# Side-chain changes in a minibinder against a bacterial SRPBCC family protein

The surface covered on the target, a bacterial SRPBCC family protein, consisted mostly of loops, with a short helical stretch. It offered hydrophobic side chains, exposed backbone and lysines to a 90-residue minibinder. All structures and binding effects described here were computed rather than measured.

Target sequence: MFVSYFSQVPVPFDVAVERLEPVLGELGGWAHEAYRNGEELRARIGVGKAAPVIAKTVVLEMATPERGPDSLIIPVSWRATGAPMLFPMMRADLHLTRVSKDTTQIRLSGSYTVPLGSIGQIFDDALLHRIAEGTIENFVNRIAEALTTTPRE

Starting binder: HSSEEDEENKEFLQDFRGVLRILRYGLENVQDKYRSGEISSRKYRKYLRRLYNFADFLLKQLEKRDIPGAEDLKKEVEKAMSEIEELLKQ

Here is the predicted structure of the unmutated complex.
């Protein structure tokens, strides 16, 4: 399914790009956290009270960033270890875009592929959308927090 | 041969066991909701077909790989599929 979420940070574009660069290695951990939050949401509103949450390691891959004067695009994807065909996968672009002199937009947009019979699709199509949206929202908001906060020394 | 391959196969099978357990909870939950009147017969049958298709997907993925120790899991998946077929005949 197509997913898109954006947030705006009160940071000039060039500063946002500078702040993103040292934390690119953290994106894998933030993808893992976003995935976990999506699974916890599924357990609360999905299959039933006793449905277990399956903890998975999520692997994030990034392609070469595409930098322009007012934009930065990083193709990203993630999937679970083990039997990845059983779990949701993301293939999307992370966009940083200059909105104004002092404001940058952060957007993640692309596809959230849920294999036939994945946990998110068993019972409710609307549940799948809520899980997908919550997952990418968590991931984008984590990036926005990092870009708004001063990097450690 | 390698301990890395053994660990990958172990995680692979553990993932299938975990997902099959969720399928079983889902099947029981769908039946309970139907018996209580919380969901209609139309939704009940829709969810049963989704659970069946999910189980069939699991079986096909297990059949693609000749992993030692998968036979009991295949039989468990087949049993779940048969149970759902019987429910759909009602």
């Amino acid at each position: 399914m197509f997913v898109s979420y954006f947030s705006q940070v009160p940071v000039p574009f060039d500063v946002a790009v500078e702040r993103l660069e040292p934390v690119l290695g953290e994106l894998g951990g933030w993808a893992h956290e976003a995935y976990r939050n999506g699974e916890e949401l599924r357990a609360r509103i999905g299959v039933g009270k006793a449905a277990p949450v399956i903890a998975k390691t999520v692997v994030l891959e990034m392609a070469t960033p595409e930098r322009g004067p007012d934009s930065l695009i990083i193709p990203v994807s993630w999937r679970a270890t083990g039997a990845p065909m059983l779990f949701p996968m993301m293939r999307a672009d992370l966009h940083l875009t200059r909105v104004s002199k002092d404001t940058t937009q952060i957007r993640l947009s692309g596809s959230y592929t849920v294999p036939l019979g994945s946990i998110g699709q068993i019972f409710d199509d609307a549940l799948l959308h809520r899980i997908a949206e919550g997952t990418i929202e968590n991931f984008v908001n984590r990036i926005a927090e990092a870009l708004t906060t001063t990097p450690r020394e | 041969h390698s301990s890395e391959e053994d660990e990958e196969n172990k995680e692979f099978l553990q993932d299938f066991r975990g997902v099959l357990r969720i399928l079983r909870y889902g099947l029981e939950n769908v039946q309970d909701k139907y018996r209580s009147g919380e969901i209609s017969s139309r939704k009940y049958r829709k969810y049963l077909r989704r659970l069946y298709n999910f189980a069939d997907f699991l079986l096909k993925q297990l059949e693609k790989r000749d992993i030692p120790g998968a036979e009991d899991l295949k039989k468990e998946v087949e049993k779940a599929m048969s149970e759902i077929e019987e429910l759909l005949k009602q």

On the binder's first helix, Glu11 and Asp15 formed salt bridges with target Lys56. Binder Phe12, Phe16 and Val19 covered the target patch of Ala83, Met85, Leu86 and Phe87, while binder Ile22 and Tyr25 lay around target Pro52. The second helix reached target Met85 and Ile122.

## Valine 19 to leucine and arginine 65 to phenylalanine

The predicted verdict on Leu19 with Phe65 was much weaker binding than the starting design, which remained the incumbent. Binder residue 19 kept target Leu86 but exchanged Phe87 for Ile54. In a binder loop, Phe65 reached target Met85, where arginine had made no lasting contact. Binder Phe16 and Phe57 both lost that methionine, suggesting that added bulk disturbed the existing packing.

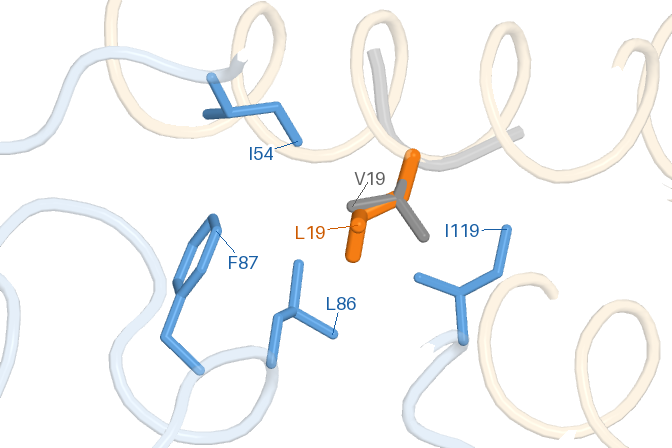
Valine 19 to leucine near target Ile54, Leu86, Phe87 and Ile119, with the old side chain gray, the new one orange and target residues blue. Here and below, any dashes link polar atoms that lie close in one sampled model; only those that persist from model to model count as bonds in the text.

## Leucine 51 to histidine

The modelled affinity with His51 trailed the incumbent's. This second-helix position still touched target Ile122, but binder Val30 lost target Phe123 and binder Phe16 lost target Met85. Despite new backbone hydrogen bonds elsewhere, a polar ring may have suited these hydrophobic surroundings poorly.

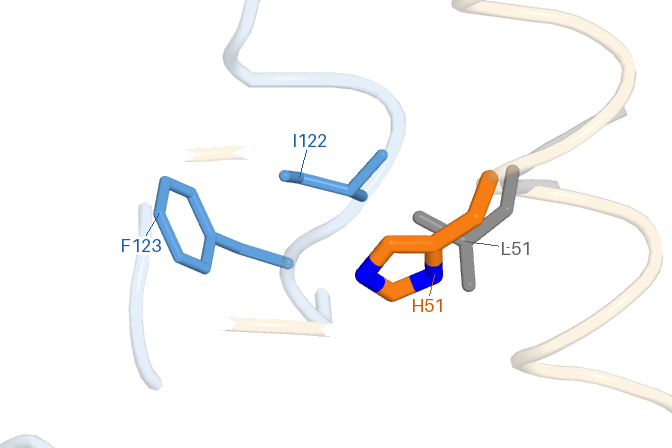
Leucine 51 to histidine beside target Ile122 and Phe123.

## Phenylalanine 16 to glutamate

Predicted binding after the change to Glu16 was sharply reduced, and the candidate could not be placed reliably. The phenylalanine had rested on target Ala83, Met85 and Leu86, a nonpolar patch where burying a carboxylate was probably costly.

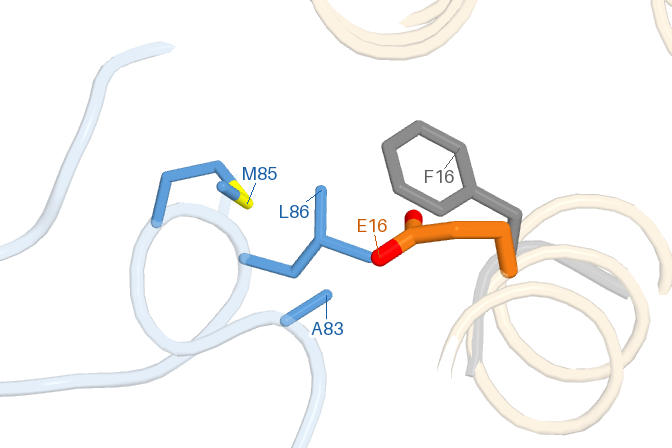
Phenylalanine 16 to glutamate, overlaid on the incumbent's pose, with target Ala83, Met85 and Leu86.

## Glutamate 11 to lysine and tyrosine 25 to arginine

Once Lys11 and Arg25 were in the sequence, expected affinity was far lower, and no dependable binding arrangement emerged. Lysine reversed the charge facing target Lys56, while arginine replaced a ring lying on target Ala50, Ala51 and Pro52. Either could have done the damage.

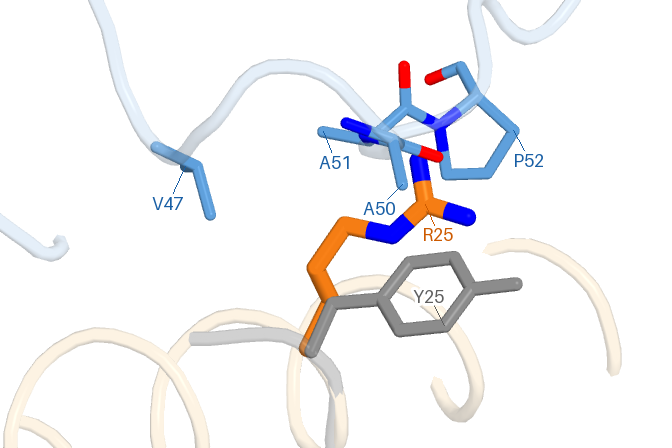
Tyrosine 25 to arginine, superimposed on the earlier pose, with target Val47, Ala50, Ala51 and Pro52.

## Phenylalanine 16 to histidine and phenylalanine 54 to leucine

When His16 and Leu54 entered the incumbent, computed binding declined steeply, leaving the pose uncertain. Binder Phe54, on the second helix, had only grazed target Leu116 and Ser118. Replacing the well-packed Phe16 with a smaller, polar ring therefore seemed the likelier cause, though the effects were not separated.

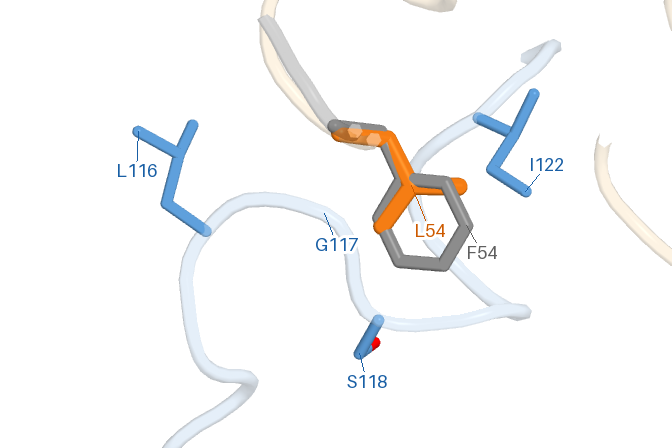
Phenylalanine 54 to leucine, overlaid on the incumbent's pose, near target Leu116, Gly117, Ser118 and Ile122.

## Tyrosine 25 to histidine

With His25 in place, predicted binding rose, and this candidate became the incumbent. Histidine kept the tyrosine's packing against target Ala51 and Pro52 and added hydrogen bonds to the backbone of Lys49 and Ala50. Further along the first helix, binder Asn29 and Lys33 engaged the same loop. A compact ring able to donate and accept hydrogen bonds apparently suited its exposed peptide groups.

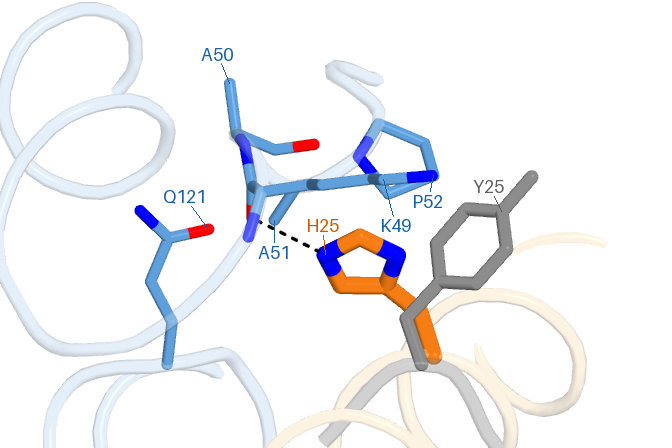
Tyrosine 25 to histidine against target Lys49, Ala50, Ala51 and Pro52.

## Glutamate 11 to valine and leucine 23 to methionine

For Val11 with Met23, the computed verdict was far poorer binding, without a trustworthy pose. Valine could supply neither the glutamate's salt bridge to target Lys56 nor its hydrogen bond to Thr81. That loss plausibly mattered more than replacing binder Leu23, which had merely brushed target Ile119.

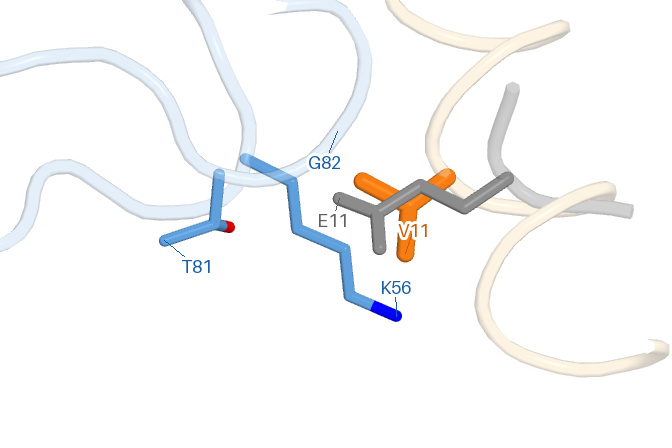
Glutamate 11 to valine near target Lys56, Thr81 and Gly82.

## Phenylalanine 16 to tyrosine and leucine 58 to isoleucine

The predicted affinity conferred by Tyr16 and Ile58 fell far short of the incumbent's, and the binder's placement was unresolved. Both original residues had touched target Leu86, one from each helix. An added hydroxyl or altered branching may have spoiled that shared packing.

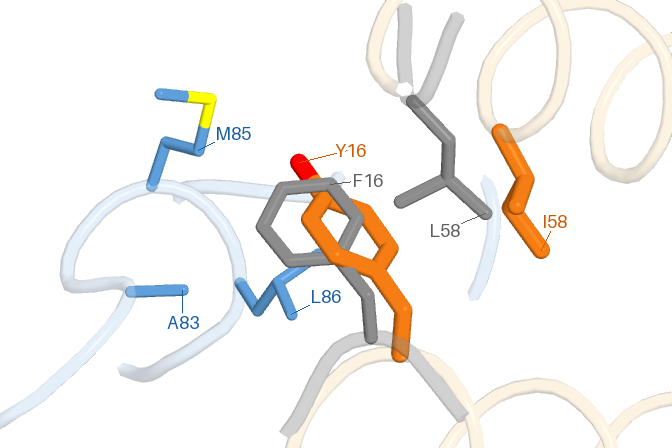
Phenylalanine 16 to tyrosine and leucine 58 to isoleucine, with target Ala83, Met85 and Leu86.

## Phenylalanine 54 to tyrosine

Binding after the change to Tyr54 was predicted to be reduced. In the incumbent, Phe54 lay against target Pro115 and Ile119. Tyrosine traded Pro115 for Leu116 and hydrogen-bonded to the Ile119 backbone, but binder Val30, Tyr47 and Arg50 all lost their packing against target Phe123. The new bond apparently did not repay the rearrangement.

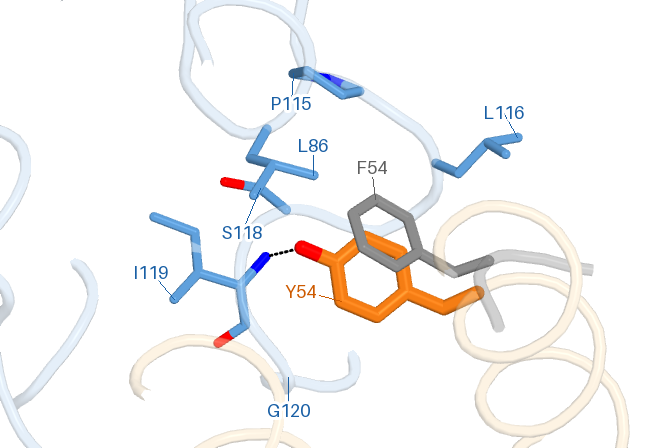
Phenylalanine 54 to tyrosine among target Pro115, Leu116, Ser118 and Ile119.

## Tyrosine 47 to valine and arginine 50 to histidine

Once the second helix carried Val47 and His50, modelled affinity was lower. Both former residues had packed against target Phe123, with the arginine also bonding to its backbone and forming a salt bridge to target Asp125. The shorter replacements settled on target Ile122, which probably compensated poorly.

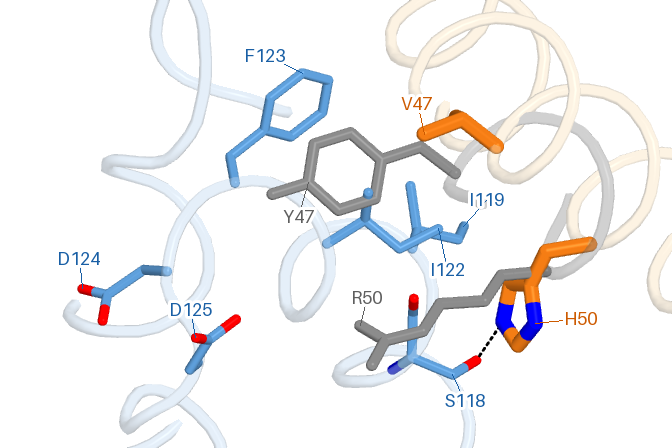
Tyrosine 47 to valine and arginine 50 to histidine near target Ile122, Phe123 and Asp125.

## Valine 30 to isoleucine and leucine 51 to alanine

When Ile30 and Ala51 were introduced, predicted binding held about steady, and neither was kept. The larger residue 30 retained target Phe123 and added Val47, whereas alanine gave up most of the leucine's contact with target Ile119. Gains and losses may have cancelled.

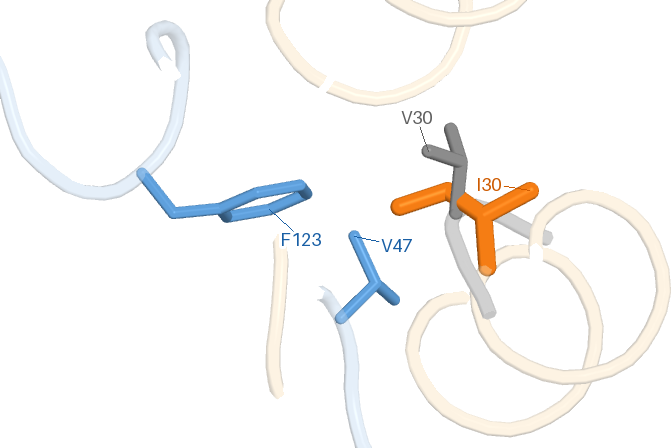
Valine 30 to isoleucine with target Val47 and Phe123.

## Glutamate 11 to leucine and asparagine 29 to glutamine

With Leu11 and Gln29 in place, computed binding fell heavily. Leucine lost the polar links to target Lys56 and Thr81, and the longer glutamine lost the asparagine's hydrogen bonds to the backbone of target Val47 and Lys49. The first helix thus appeared loosened at two widely spaced points.

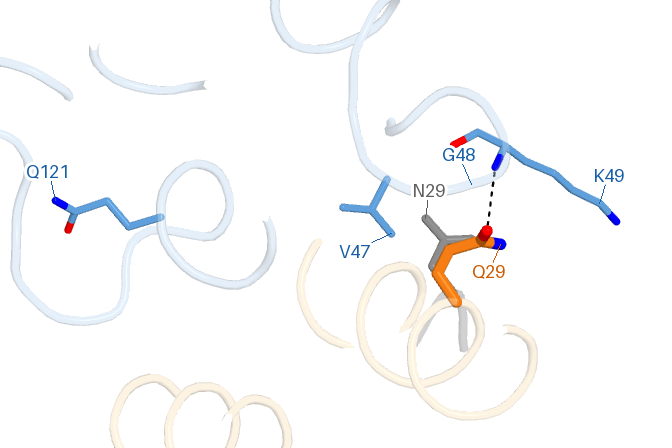
Asparagine 29 to glutamine beside target Val47, Gly48, Lys49 and Gln121.

## Phenylalanine 16 to tyrosine and isoleucine 22 to valine

The verdict on Tyr16 with Val22 was greatly worsened predicted binding. Valine retained the isoleucine's target partners, Pro52, Ile54 and Ile119. Tyrosine kept target Ala83 and Leu86 but lost Met85, as did binder Phe12. Both Tyr16 candidates had now fared badly, casting suspicion on the hydroxyl without isolating it.

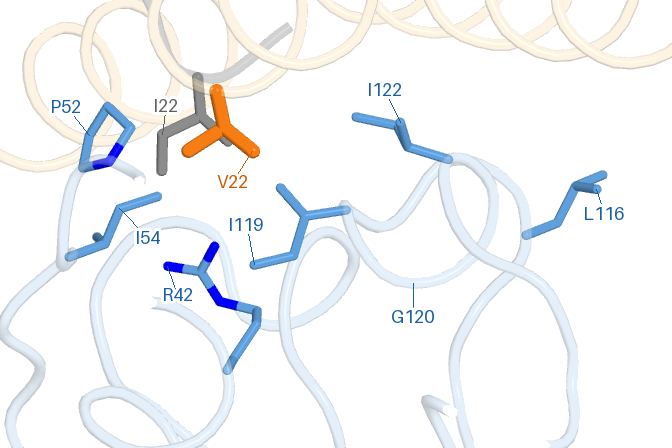
Isoleucine 22 to valine near target Pro52, Ile54 and Ile119.

## Lysine 33 to leucine and phenylalanine 54 to asparagine

The affinity predicted for Leu33 with Asn54 exceeded the incumbent's, and both were carried forward. Leucine kept the lysine's contact with target Val47 and added Ile122, a natural setting for an aliphatic side chain. Asparagine left target Pro115 and hydrogen-bonded to the Leu116 backbone. Either change could have supplied the gain. Several contacts with target Phe123 disappeared, suggesting that they were replaceable.

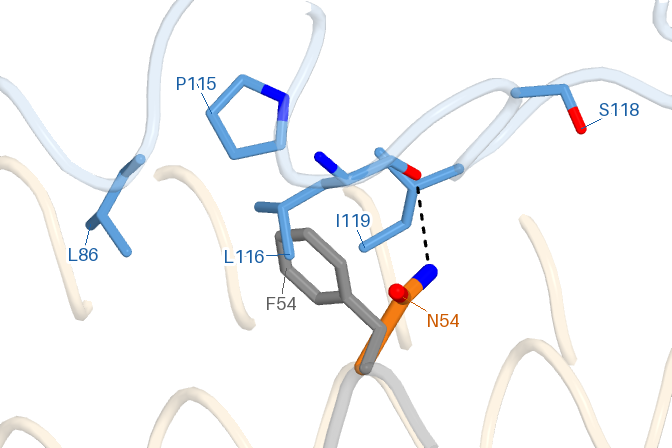
Phenylalanine 54 to asparagine among target Pro115, Leu116, Ser118 and Ile119.

## Phenylalanine 12 to tyrosine and tyrosine 47 to histidine

Modelled binding after the changes to Tyr12 and His47 was improved, making this the incumbent. Both kept their predecessors' target partners, Ala83 and Met85 for residue 12 and Ile122 for residue 47, so direct contacts did not explain the gain. Elsewhere, binder His25 gained packing against target Ala50, and binder Asn29 bonded to the backbone of target Gly120.

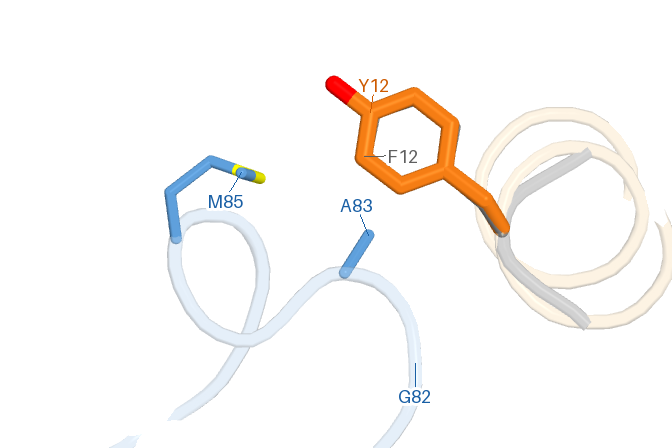
Phenylalanine 12 to tyrosine beside target Gly82, Ala83 and Met85.

## Leucine 58 to valine

Once Val58 was in the sequence, expected affinity was essentially unchanged, and leucine was retained. The smaller side chain touched target Leu116 instead of Leu86, apparently an even exchange of hydrophobic partners.

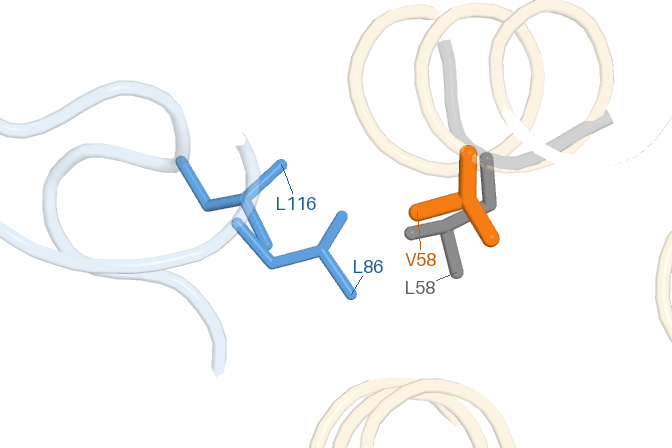
Leucine 58 to valine with target Leu86 and Leu116.

## The resulting design

The best design combined His25, Leu33, Asn54, Tyr12 and His47, and was predicted to bind far better than the start, with a confidently modelled interface.

Final binder: HSSEEDEENKEYLQDFRGVLRILRHGLENVQDLYRSGEISSRKYRKHLRRLYNNADFLLKQLEKRDIPGAEDLKKEVEKAMSEIEELLKQ

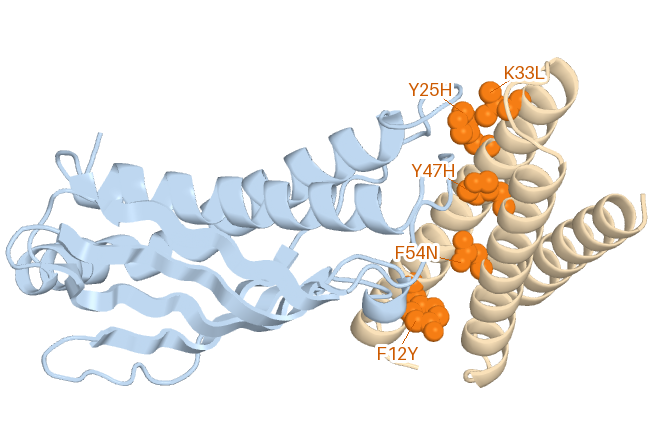
The final complex, with the target pale blue, the binder pale orange and side chains differing from the start as orange spheres.

## What the target wanted from a binder

The predictions favored a first helix with acidic Glu11 and Asp15 facing target Lys56, and with Tyr12, Phe16 and Val19 covering the hydrophobic patch around target Met85 and Leu86. Further along, they favored aliphatic Ile22 near target Pro52, compact hydrogen-bonding His25 and Asn29 against loop backbone, and Leu33 between target Val47 and Ile122.

On the second helix, the favored design placed His47 on target Ile122, polar Arg50 and Asn54 against loop backbone, and hydrophobic Phe57 and Leu58 by target Leu86. Of the retained changes, only His25 was tested alone.

The predictions argued against charged or more polar replacements for binder Phe16, against losing the acid at 11, and against histidine at 51 or tyrosine at 54, although much of the evidence at 11 and 16 came from paired changes. Added bulk or an extra hydrogen bond did not by itself ensure better predicted binding.